Mutating a minibinder against a Bacteroidota carrier domain

The target was a carrier domain-containing protein from Bacteroidota.

Target sequence: MTMKNQAIAIKRPLQDQIVNTISWTLNIAPQRLLPYTHFVDDLHLDDLDMMLLIAALENHLDVYLTPEQVASIETIADVTRCFSSN

Starting minibinder: SLDIEYRLEVIEVLLKRLKSLKDSPVYKKAKESYEKIEKNEEPTIKEVIDLKNKVVNFYLDARKKGELKEVENQ

Co-folded model of the target and the binder:
């Protein structure tokens, strides 16, 4: 009994949820989604891609950003910041 | 408010991209709902968010199925 490890439920941090949602929504390998990755300069996303990314995250996390917050997003770290502070 | 207007813009942009599916019951209902909300003097943020979520999900599903004709936005 004591020698068998029980599976420990590990809470998935918000950052992992954000990366997974972006990866699924835009079909981008998670390895390309690092905190300093720029959506426009590095991933070449257009305005529609950005709109879909934000909307999918809002839907999945049930958190809704202000237009000012949306305008402030340039990197993955910016997304994490915006959804953490709500 | 700005939150409502921003969300309505999202809905409008996506519905324009979905015009190839204009005969779909989902499209028709979403378009009708959008027009009612746009003309409403006091739409609630909940109504707008609910519609936005439905339109986003519809768009993503259509894109994954390859049903969006739009090669490029002209």
């Amino acid at each position: 009994m004591t020698m068998k490890n029980q599976a420990i439920a590990i809470k998935r941090p918000l950052q992992d949820q954000i990366v997974n949602t972006i990866s699924w929504t835009l079909n981008i390998a998670p390895q390309r989604l690092l905190p300093y990755t720029h959506f426009v300069d590095d991933l070449h996303l257009d305005d529609l891609d950005m709109m879909l990314l934000i909307a999918a995250l809002e839907n999945h996390l049930d958190v809704y950003l202000t237009p000012e917050q949306v305008a402030s997003i340039e990197t993955i770290a910016d997304v994490t910041r915006c959804f953490s502070s709500n | 408010s700005l939150d409502i207007e921003y969300r309505l813009e999202v809905i409008e942009v996506l519905l324009k991209r979905l015009k190839s599916l204009k005969d779909s019951p989902v499209y028709k209902k979403a378009k009708e709902s959008y027009e009612k909300i746009e003309k409403n003097e006091e739409p609630t943020i909940k109504e707008v968010i609910d519609l936005k979520n439905k339109v986003v999900n519809f768009y993503l599903d259509a894109r994954k199925k390859g049903e969006l004709k739009e090669v490029e936005n002209q």

All structures and binding outcomes described here were computed rather than measured.

The first mutant carried D3E, in the binder's first helix, where D3 grazed target L65, T66 and P67. The modelled interaction got stronger, and this became the parent sequence. E3 only brushed target T66 and P67, so the contacts did not explain the gain.

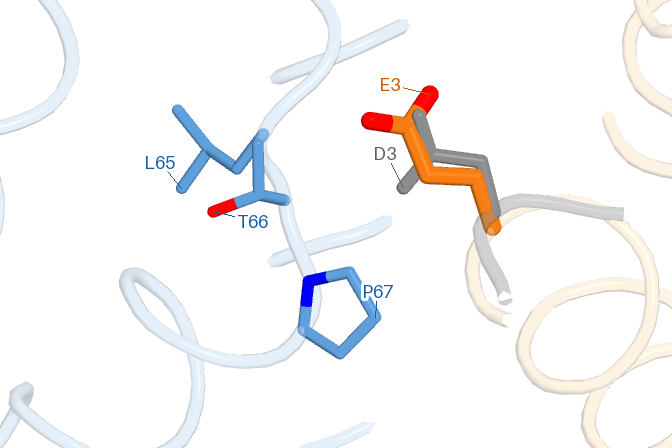
D3E near target L65, T66 and P67, with the old side chain gray, the new one orange and target residues blue. Throughout, dashed lines are the polar contacts of just the one model drawn; only those that persist from model to model count as bonds in the text.

Next came L2K and L60I. Binder L2 lay at the fringe of target P67 and E68, while L60, in the third helix, packed against target T25 and L52. The calculation favored the pair, and both were kept. K2 formed a salt bridge with target E68, and I60 rested on target W24 and T25. Either the charge pairing or the fit of the branched side chain may have helped.

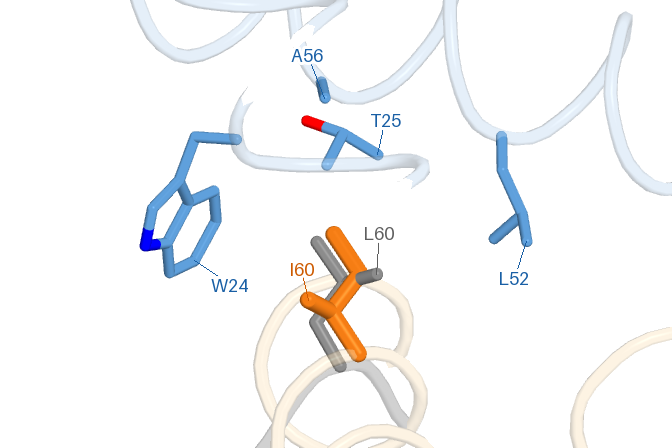
L60I with target W24, T25, L52 and A56.

K52N and N53H changed neighbors in the third helix. Binder K52 packed against target A55, hydrogen-bonded to its backbone and formed a salt bridge with target E58. Binder N53 lay against target N59 and hydrogen-bonded to target Y64. The mutant was strongly disfavored by the calculation. H53 hydrogen-bonded to target N59, but binder N57 lost its own bond to that residue, and N52 scarcely reached the target. Asparagine was probably too short to replace lysine, although the histidine may also have contributed.

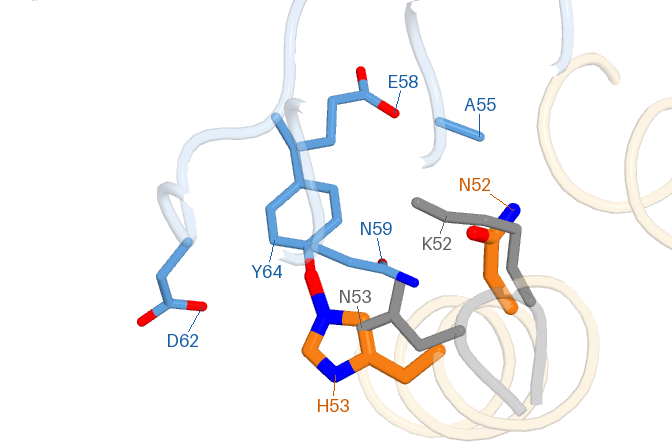
K52N and N53H with target A55, E58, N59 and Y64.

Another mutant paired I49T, at a residue resting on target Y64, with K52L, at the lysine bridging to target E58. It underperformed the parent sequence in silico. T49 still met target Y64 and L52 of the binder packed against target A55, but the salt bridge was gone and nearby contacts shifted. Leucine offers nothing to a carboxylate, which may account for some of the loss.

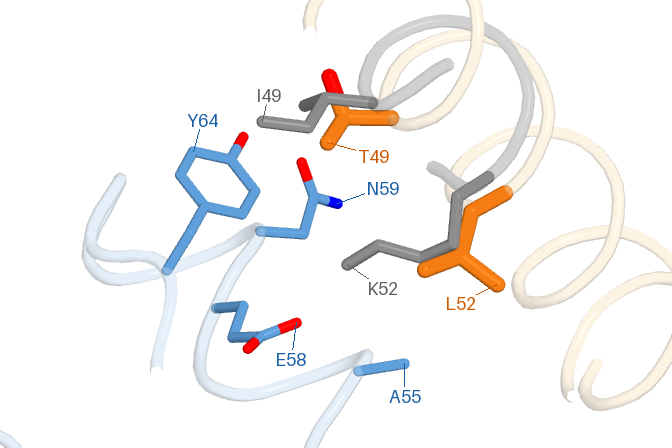
I49T and K52L with target A55, E58, N59 and Y64.

K52Q then tested the same lysine, the partner of target A55 and E58, on its own. The modelled interaction got weaker. Q52 hydrogen-bonded to target E58, but a neutral amide apparently could not make up for the lost charge pairing and the contacts with target A55.

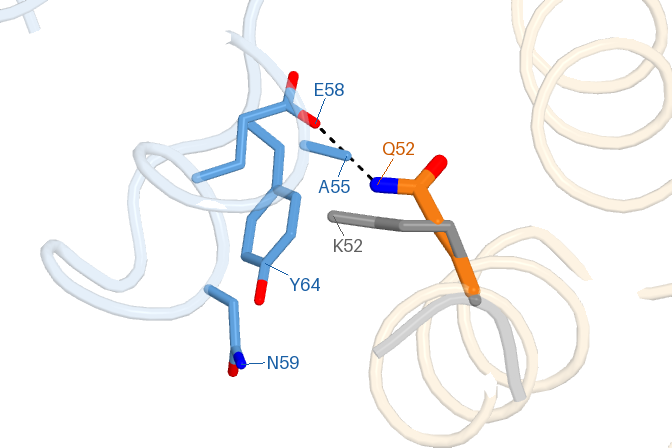
K52Q with target A55, E58, N59 and Y64.

K52N was next combined with I60R, replacing both that lysine and the isoleucine against target W24 and T25. The pair was predicted to be severely deleterious. No reliable binding pose emerged, so contacts could not be assigned. Losing the salt bridge while putting a charge into a largely nonpolar patch was a plausible cause.

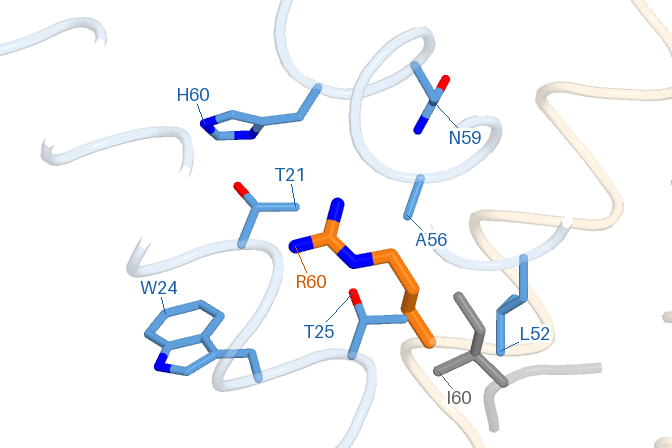
I60R with target residues including W24, T25 and L52.

I49Y and K64S altered opposite ends of the binder's third helix. I49 touched target Y64, while K64 lay against target W24 and hydrogen-bonded to its backbone. This mutant fell far behind the parent sequence in silico. Y49 still packed against target Y64, whereas S64 made no lasting contact. Serine probably lacked the reach to hold the tryptophan, though a cost from the bulkier Y49 could not be excluded.

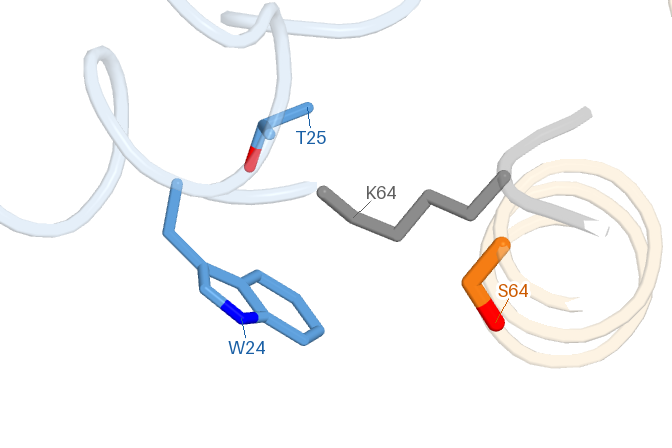
K64S with target W24 and T25.

In the next mutant, Y59E replaced a ring packed against target L52, and K64R replaced the lysine at target W24. The modelled interaction became much weaker. R64 preserved the lysine's contacts, which cast suspicion on E59, now a charge against the target's leucine. The wider interface also shifted. Binder R17 gained salt bridges with target D46 and D49, but V10 lost its packing on target M51, and N53 and N57 lost hydrogen bonds.

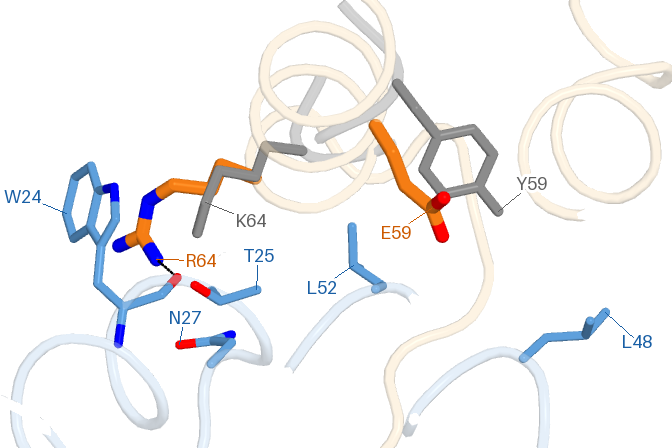
Y59E and K64R with target W24, T25, N27, L48 and L52.

K2R and R7Q both lay in the first helix. Binder K2 paired with target E68, while R7 formed a salt bridge with target E58 and a hydrogen bond to the target's L65 backbone. The combination was predicted to be neutral and was not kept. R2 maintained the bridge to target E68, but Q7 only grazed target E58. The arginine's contacts at position 7 were perhaps dispensable, or else R2 offset their loss.

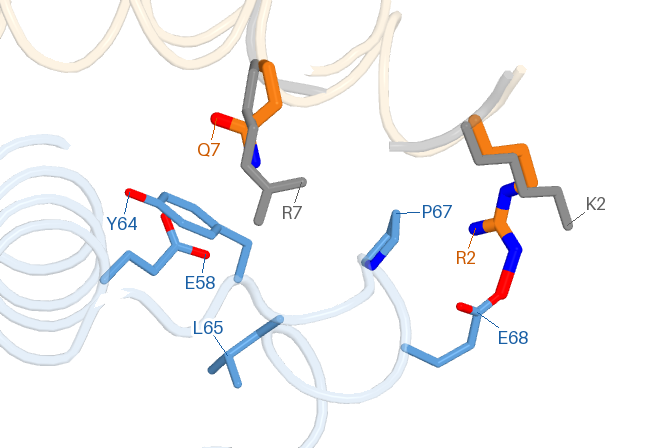
K2R and R7Q with target E58, Y64, L65, P67 and E68.

R7L with K64S removed the arginine engaging target E58 and L65 together with the lysine at target W24. The calculation strongly disfavored this mutant, and gave no dependable pose. K64S had now appeared in two badly affected mutants, making it a likely contributor, although leucine may also have suited the polar site at binder position 7 poorly.

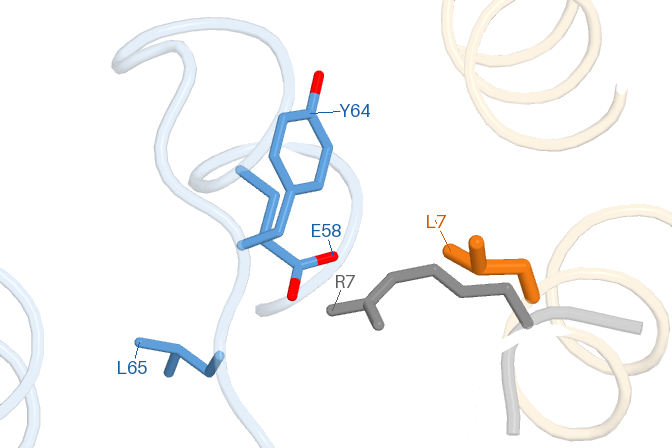
R7L with target E58, Y64 and L65.

R17E was then paired with N53H. Binder R17 rested on target L48, and N53 contacted target N59 and Y64. The mutant underperformed in silico. H53 hydrogen-bonded to both of those partners and E17 still touched target L48, but binder L14 lost contact with target L52. Placing a negative charge near target D46 and D49 may have outweighed any added hydrogen bonding.

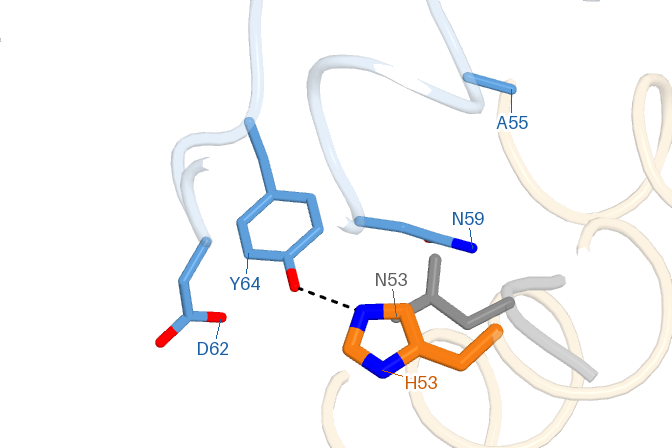
N53H with target A55, N59, D62 and Y64.

Y59D and K64F revisited the tyrosine on target L52 and the lysine on target W24. The predicted effect was strongly deleterious. D59 remained against the target's leucine, F64 found no steady partner, and binder L14 again slipped off target L52. An acid beside a hydrophobic residue and the loss of the lysine's hydrogen bond were both plausible causes.

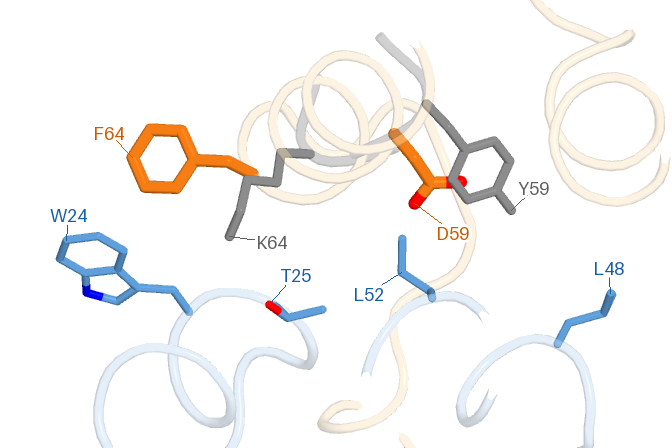
Y59D and K64F with target W24, T25, L48 and L52.

L14F, at a first-helix leucine touching target L52, was combined with K52Q, at the lysine contacting target A55 and E58. The mutant outperformed the parent sequence in silico and replaced it, with both mutations retained. F14 spread across target L48, M51 and L52, binder I60 gained contact with target L52, and Q52 hydrogen-bonded to target E58. Because K52Q alone had been unfavorable in the same parent sequence, the gain could be attributed to L14F, whose ring probably covered the hydrophobic patch more fully.

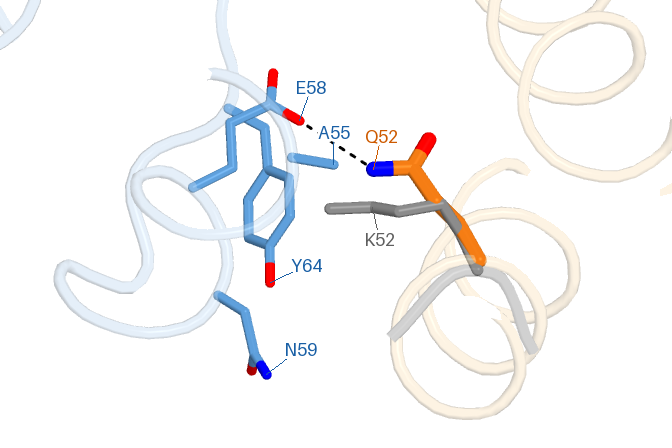
K52Q with target A55, E58, N59 and Y64.

V56I and I60Y enlarged two third-helix residues. V56 sat against target A55, and I60 against target W24, T25 and L52. The modelled interaction weakened. I56 reached target L52, but Y60 did not. Binder K64 also lost its hold on target W24, and R63 its salt bridge with target D49. The added bulk may have pushed this end of the helix away from the target.

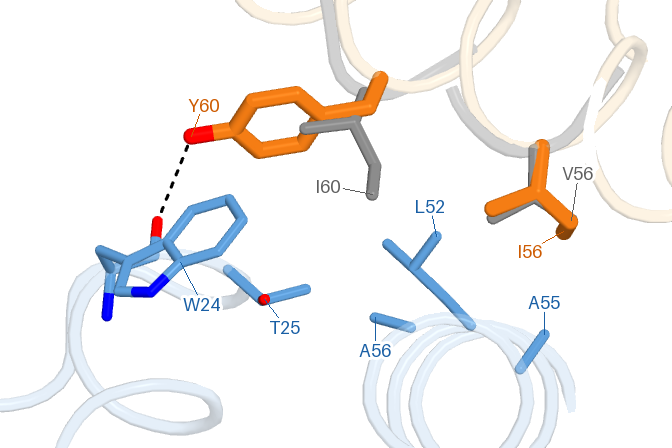
V56I and I60Y with target W24, T25, L52, A55 and A56.

K2V and N73K lay near the binder's termini. In the current parent sequence K2 only brushed target P67, and N73, in a loop, had no stable contact. The calculation showed essentially no change, and neither was kept. V2 packed against target P67 and K73 formed a salt bridge with target D46, but such exposed, probably mobile contacts may be worth little.

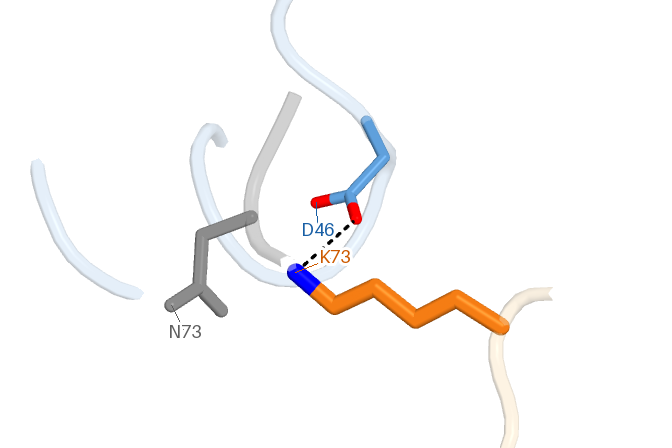
N73K near target D46, with the old binder superimposed on the new pose.

E3D restored the starting residue at a position that grazed target Y64, L65 and P67. It was predicted to be neutral, so E3 stayed. D3 lightly touched target P67, and binder K2 regained its bridge to target E68. The early advantage of glutamate thus seemed to depend on the surrounding sequence.

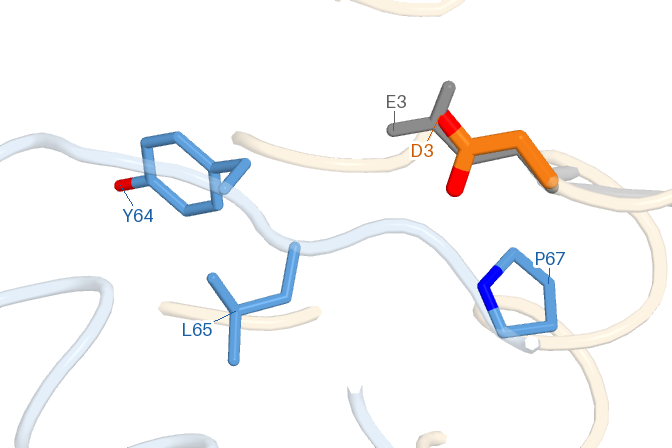
E3D with target Y64, L65 and P67.

The best design carried L2K, D3E, L14F, K52Q and L60I. It far outperformed the starting minibinder in silico, and its interface was predicted with confidence.

Final sequence: SKEIEYRLEVIEVFLKRLKSLKDSPVYKKAKESYEKIEKNEEPTIKEVIDLQNKVVNFYIDARKKGELKEVENQ

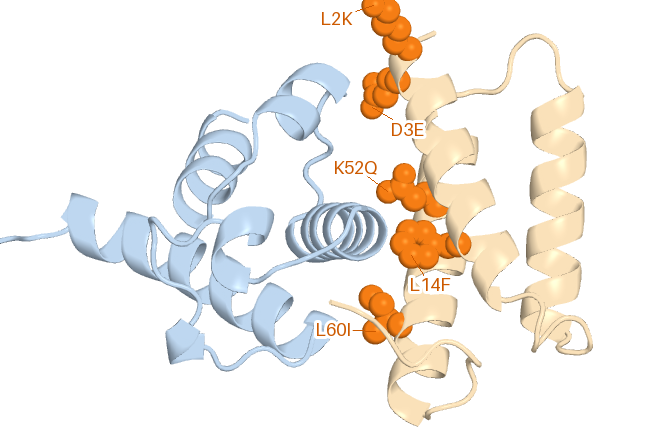
The final complex, with the target pale blue, the binder pale orange and side chains that differ from the start shown as orange spheres.

For this target, the predictions favor hydrophobic coverage of L48, M51 and L52, supplied by binder F14 with V10, V13, Y59 and I60. Compact nonpolar residues appear to suit binder positions 56 and 60, while Y6 covers target P67 and V70 and I49 rests on target Y64. Around this core, the models favor a long, basic side chain at binder position 64 for target W24, and a long polar one at position 52 for target E58, where lysine did better than glutamine when compared directly. Binder R7 and R63 pair with target E58 and D49, and N53 and N57 hydrogen-bond to target Y64 and N59, respectively.

Although mostly tested in pairs, the mutations the predictions suggest avoiding are acids at binder positions 17 and 59, short side chains at 52 and 64, phenylalanine at 64, and bulky or charged residues at 60.